# Nanobody mutations against an Undibacterium DUF6881 protein

The target is a DUF6881 domain-containing protein from Undibacterium, possibly a single domain of it. Its site combines aromatic side chains with glutamate-rich loops.

Target sequence: MKSKFVDQKLVRNMRYFQVDWLQENDEYPITIFAEIDDEGWEIRKIEVFRDRHKGFAENFEDEGETMLGEKPWPEIEVIVSDDQFKARELSSAEFESEWLKRFENS

Starting nanobody: QVQLVESGGGSVQAGGSLRLSCAASGSISEFYVMAWFRQAPGKGREGVAVIGRRGRYADAVKGRFTISQDNAKNTLYLQMNSLKPEDTAMYYCAAVNFLGSGRPFRGTGAYDYWGQGTQVTVSS

Predicted complex (target, then binder):
């Protein structure tokens, strides 16, 4: 019997964001799609680079081109106060659509 | 807005240890993640370690160097054990925004703040 306490996603309020990062270093992404928990930690992330390739991560132990951050996100209001970032909140459906496409262009 | 000052460098024999410190003046906000870089003579600046939930390390220093932070003193540390002549370099403290912490060693462009450096020299 599966306990109703096994799936922590049912307890946590996830939020989803698109952040566009206005910078000129090709080694860093230009757009990030992120699933963020209620403590600010990245749970899943897609990075889109200027040449259109994508990196993604879904486990903290992932050690690829794209890895989950080592520190929680600040509040979104702090992020957008810096003019190098533009952000919008996404619905879960919008994020899942991008997540399903994470293998495109890789 | 943030000033970073390194200390603790010096000369040591191979196999020895040093502990570097980086004092931050002003507030290190949750927006920034701190890191150590180094630059050997005639070479580009390379990443060494990034502070975080587990920390991330360059392959050349894994198992020998440990990054840590004292939030009460607003100070970042690098404990360097089993030092080798190849570790000889100028060591820099730096700060990167939260988006860069998942890509700690891909370059210096996302790092907004840098210290002036502290020299580490390891003799054979």

Nothing here is measured: all structures and effects on binding are computed predictions. Numbering is sequential along each chain and follows no antibody scheme. Each step mutates the current lead, initially the starting nanobody.

## Step 1: G55A+G107D

Binder G55 in CDR2 makes a backbone hydrogen bond to target E70, while G107 in CDR3 has no stable contact. The predicted effect of G55A+G107D is much weaker binding, so the pair is dropped. No reliable pose emerges. Position 55 may need glycine's backbone freedom, or the aspartate may repel target E27.

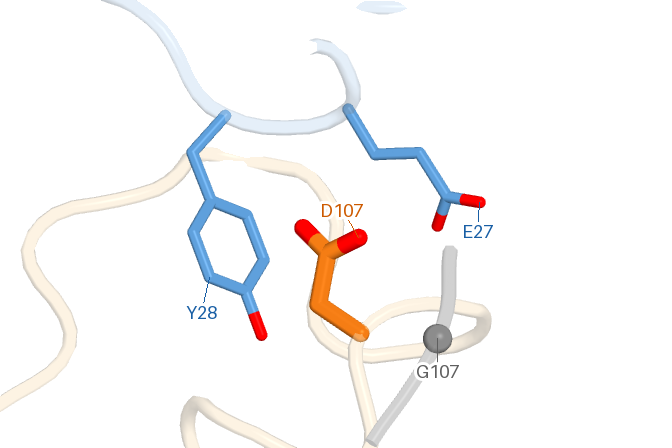
G107D near target E27 and Y28, with the old side chain gray, the new one orange and target residues blue. In every panel, a dashed line is a polar contact in that particular model; a bond that most other predictions lack is treated as absent in the text.

## Step 2: G52Y+R106Y

Binder G52 in CDR2 grazes target E70, and R106 in CDR3 grazes target E27 and Y28. The variant is predicted to lower affinity and is set aside. Its placement is uncertain, though a ring at position 52 might crowd the target's E70 loop.

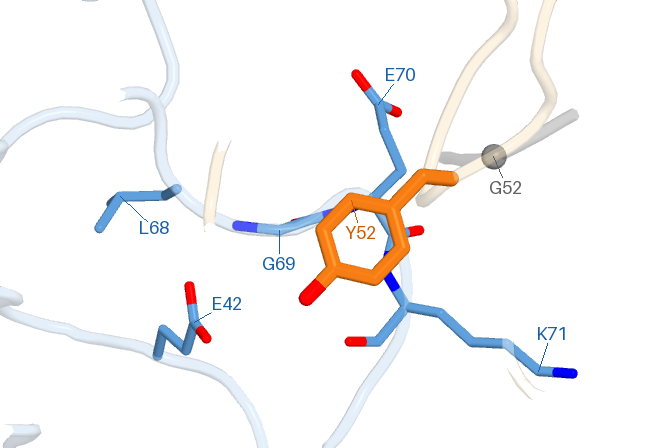
G52Y overlaid on the earlier pose, near target E42, L68, G69, E70 and K71.

## Step 3: G55P+R56S+G109R

Binder G55 and R56 hold target E70 by a backbone hydrogen bond and a salt bridge, and G109 in CDR3 brushes target N25. Predicted binding moves downward, so the current lead stays. The variant cannot be placed with confidence. Proline lacks a backbone NH and serine lacks charge, so either could weaken the hold on E70.

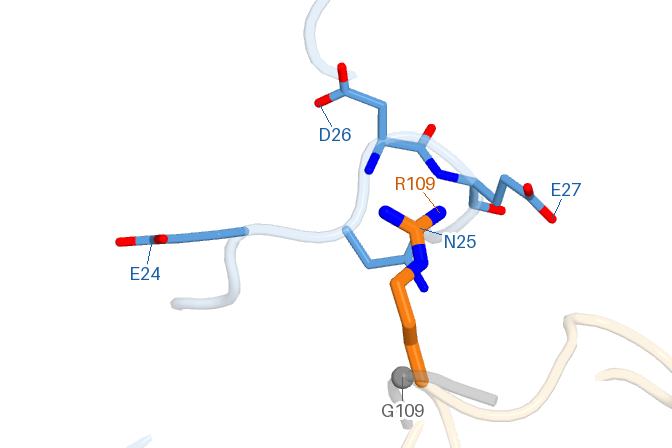
G109R overlaid on the earlier pose, beside target E24 through E27.

## Step 4: R53V+R56V+R103Y

Binder R53 rests on target W41 and F60, and R56 pairs with target E70. In CDR3, R103 forms salt bridges with target E47 and E65. This binder is expected to bind about as strongly as the current lead, which is retained.

V53 keeps the aromatic packing, V56 only skims E70, and Y103 lies against E65. New binder contacts, R54 with target L68 and R106 with target Y28, may offset the lost salt bridges.

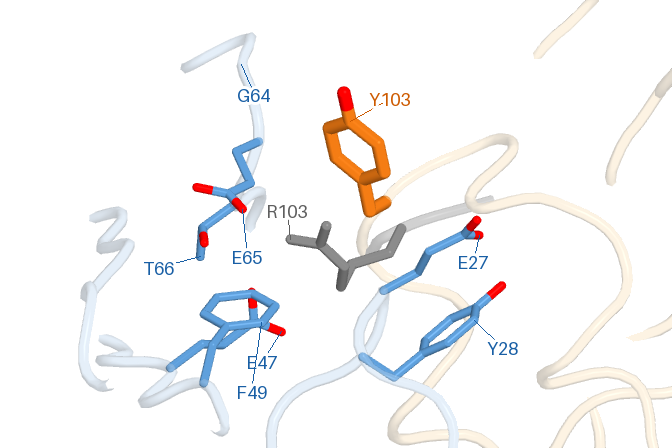
R103Y among target E27, Y28, E47, F49 and E65.

## Step 5: Y32D+R54V

Binder Y32 in CDR1 bonds through its backbone to target K71. R54 does likewise to target E70 and leans on target F60. The variant's modelled grip is far looser, and it is discarded. With no dependable pose, one possible reason is that adding an acid and removing a base suits this acidic surface poorly.

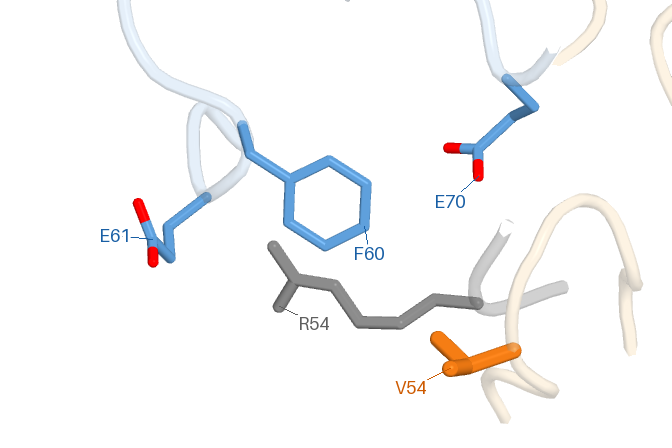
R54V with target F60, E61 and E70.

## Step 6: F31Y+G107S

Binder F31 in CDR1 sits against target P74 and F85, while G107 has no lasting partner. In this binder, F31Y+G107S boosts predicted binding, and the variant becomes the current lead.

Y31 meets target V78 and hydrogen-bonds to target D82, S107 bonds to target E27, and binder F98 gains contact with F85. Both new hydroxyls find acidic partners, so either mutation could contribute.

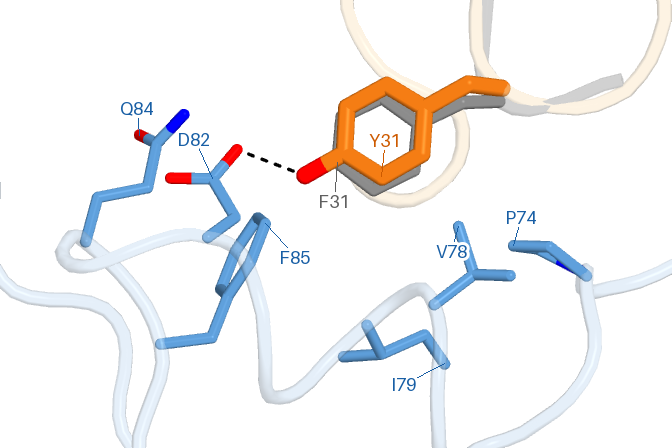
F31Y with target P74, V78, D82 and F85.

## Step 7: G100P+G102P+G109E

These CDR3 glycines make only glancing contacts: G100 with target W21 and Y28, G102 with target M67 and G69, and G109 with target N25. Stronger binding is the predicted effect, and all three mutations are carried forward.

The pose shifts, and binder Y31 trades target V78 and D82 for P72 and P74. P100 nestles against target W21, I32 and F85, with a backbone bond to target K45, while P102 and E109 touch only lightly. Hydrophobic packing and a stiffer loop plausibly help, though no mutation is isolated.

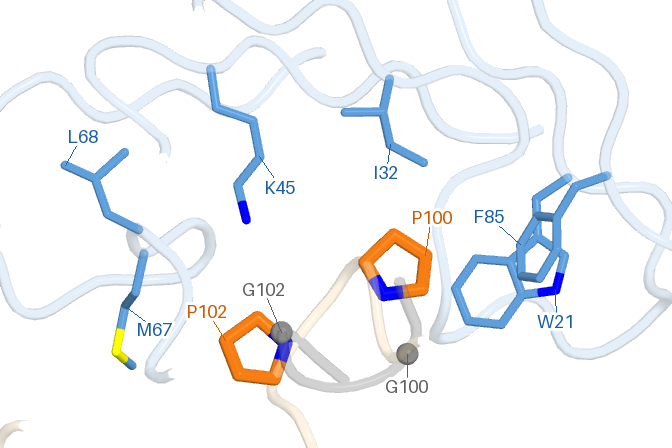
G100P+G102P near target W21, I32, K45, M67 and F85, with the old binder overlaid on the new pose.

## Step 8: F98K

Binder F98 in CDR3 lies among target W73, P74, I79 and F85. F98K is predicted to be strongly affinity-lowering and is not kept. The lysine merely brushes F85, the pose moves, and binder R53 loses a backbone bond to target E70. A flexible, charged side chain probably cannot replace a ring in this hydrophobic patch.

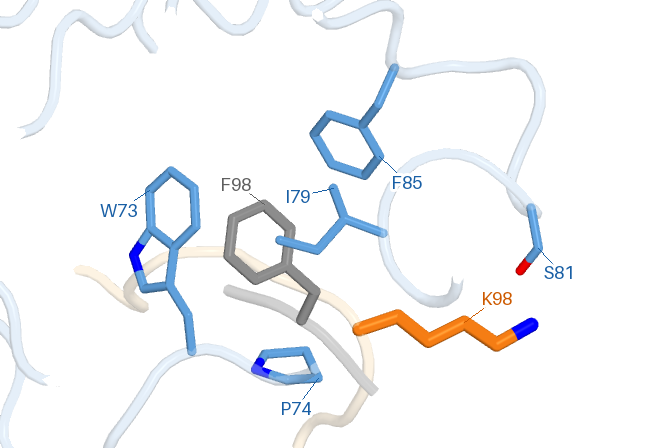
F98K with target W73, P74, I79 and F85.

## Step 9: G55H

The backbone of binder G55 bonds to target E70. With G55H, computed binding trends downward, so glycine stays. H55 makes no persistent contact, and neighbouring R56 stops packing against E70. A side chain here probably disturbs the CDR2 backbone shape that holds this glutamate.

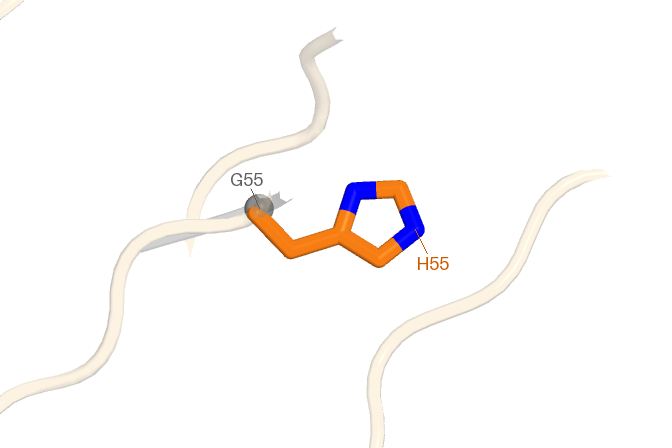
G55H with the old binder overlaid on the new pose and no target residue near enough to draw.

## Step 10: R54F+S107V

Binder R54 leans on target F60 and bonds to its backbone, while S107 now bonds to target N25 and touches target Y28. This binder is predicted to bind more weakly than the current lead and is dropped. F54 contacts target F60 and E61, and V107 still meets Y28. Neither side chain can hydrogen-bond, which may explain the loss.

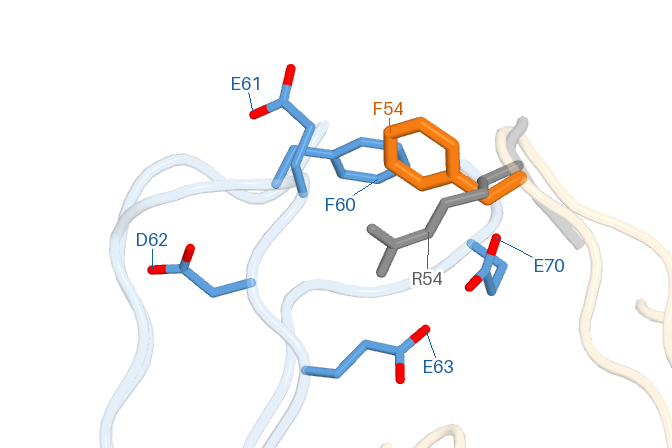
R54F beside target F60, E61, E63 and E70.

## Step 11: F98Y+R103S

Binder F98 occupies the hydrophobic patch at target W73. R103 pairs with target E47 and E65 and lies along target Y28 and F49. The variant's predicted grip is much looser, so neither mutation is kept.

Y98 retains the ring's contacts, but S103 hardly reaches E65. Since tyrosine at 103 is tolerated in step 4, lost bulk may matter more than lost charge. Burying the Y98 hydroxyl could also be costly.

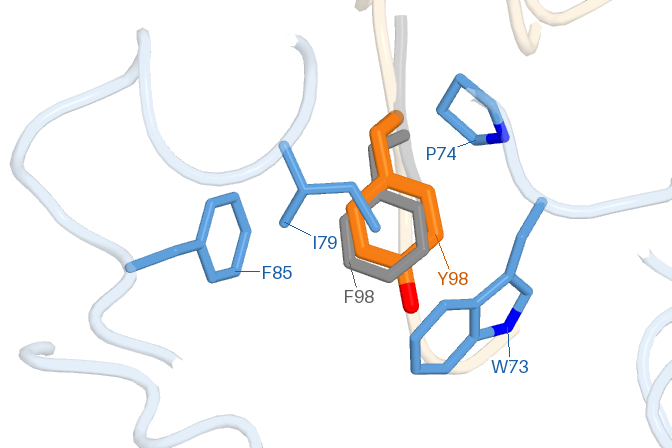
F98Y among target W73, P74, I79 and F85.

## Step 12: G55P

Binder G55, backbone-bonded to target E70, now changes to proline alone. G55P reduces modelled binding and is set aside. P55 loses the contact, although binder R53 gains a bond to target G69. As with histidine, the loop seems to need a shape that glycine allows.

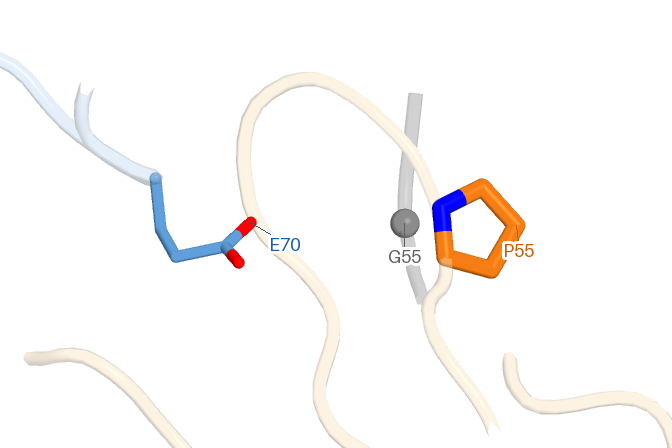
G55P and target E70.

## Step 13: R56K+S101N

Binder R56 touches target M67, pairs with target E70 and bonds to the target's L68 backbone. S101 in CDR3 contacts target Y28 and P29 and bonds to target E47. Binding is predicted to get weaker, and the current lead stands.

K56 keeps the salt bridge but loses the L68 bond. N101 keeps E47 and adds a bond to the target's E65 backbone, but leaves Y28 and P29. Either loss could be responsible.

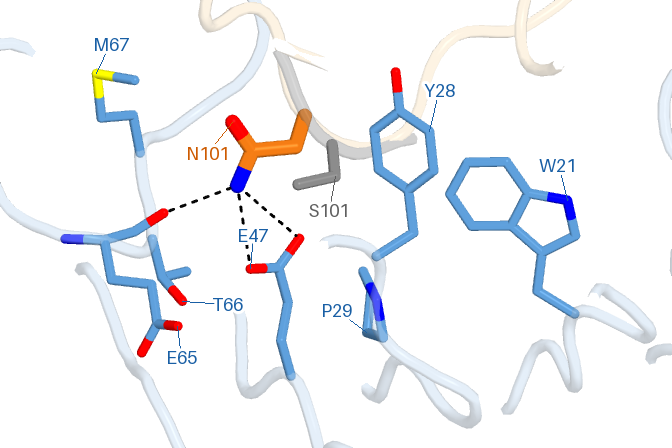
S101N with target Y28, P29, E47 and E65.

## Step 14: E109S

Binder E109 only skims target N25. E109S is predicted to roughly preserve affinity, and glutamate stays. S109 hydrogen-bonds to N25, while binder R103 loses its bond to the target's E27 backbone, so the changes may cancel.

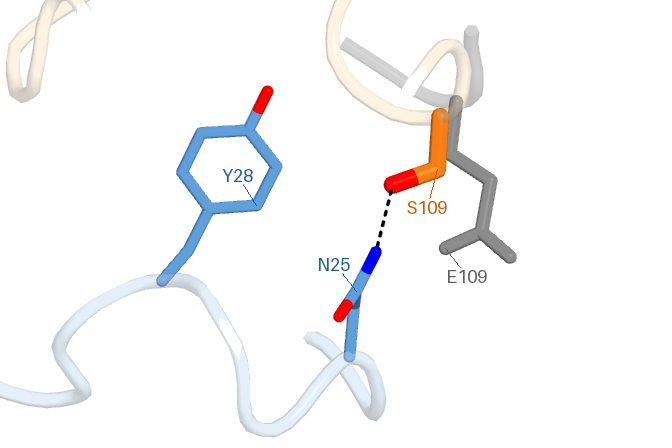
E109S near target N25 and Y28.

## Step 15: A110V

Binder A110 in CDR3 rests on target Y28. Predicted binding moves upward, and A110V joins the current lead. Valine reaches target W21 as well as Y28. Covering more aromatic surface probably outweighs the bond lost between binder R103 and the target's E65 backbone.

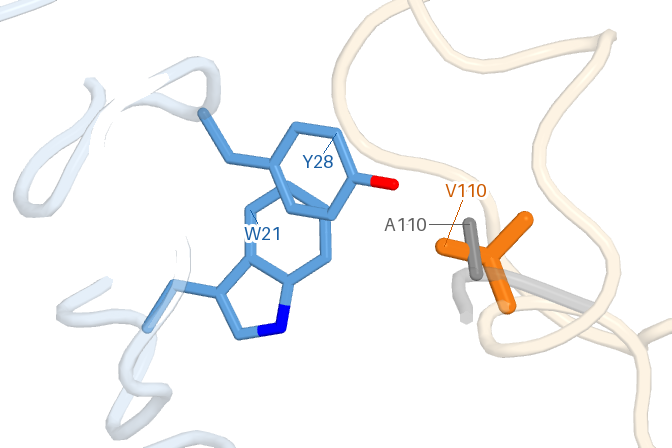
A110V with target W21 and Y28.

## Step 16: P104V+R106K

In CDR3, binder P104 lies against target Y28, and R106 has no regular partner. This binder is expected to bind more strongly than the current lead and replaces it.

V104 still meets Y28 and K106 remains free, so their own contacts do not explain the gain. The loop may settle differently, since binder N97 now reaches target V78 and binder P102 reaches target G69 and E70.

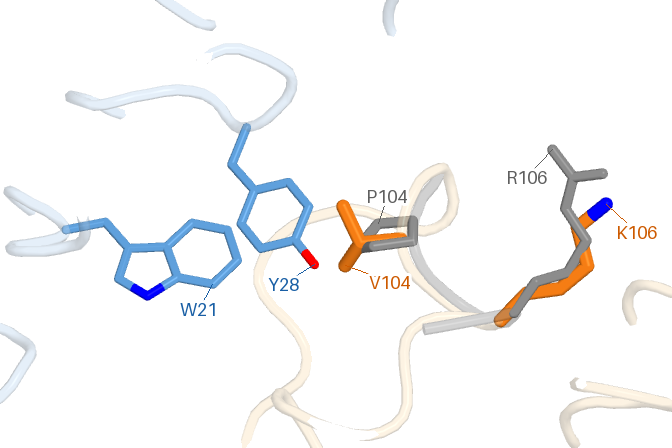
P104V+R106K with target W21 and Y28.

## The resulting design

The best design carries F31Y+G100P+G102P+P104V+R106K+G107S+G109E+A110V. It is predicted to bind far better than the start, with a confidently modelled interface.

Final sequence: QVQLVESGGGSVQAGGSLRLSCAASGSISEYYVMAWFRQAPGKGREGVAVIGRRGRYADAVKGRFTISQDNAKNTLYLQMNSLKPEDTAMYYCAAVNFLPSPRVFKSTEVYDYWGQGTQVTVSS

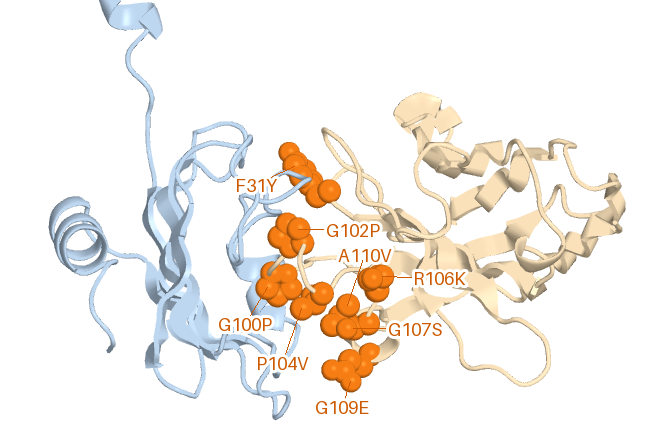
The final complex, with the target pale blue, the binder pale orange and side chains that differ from the start as orange spheres.

## What this target wants from a binder

The predictions favor a CDR3 that covers the target's aromatic surfaces with nonpolar side chains. Phenylalanine at 98 fits target W73, P74, I79 and F85, and valine at 110 spans target W21 and Y28. Binder Y31, P100, P102, V104 and S107 also contact the target, but each is supported only as part of a combination.

Against the acidic loops, the predictions favor glycine at 55 for the backbone hold on target E70, and probably arginine at 54 and a large side chain at 103. The salt bridges from binder 56 and 103 appear replaceable in at least one combination.

The predictions disfavor lysine at 98 and every replacement tried at 55. With less certainty, because the mutations come in groups, they also argue against bulk at 52, serine at 103, and aspartate at 32 or 107.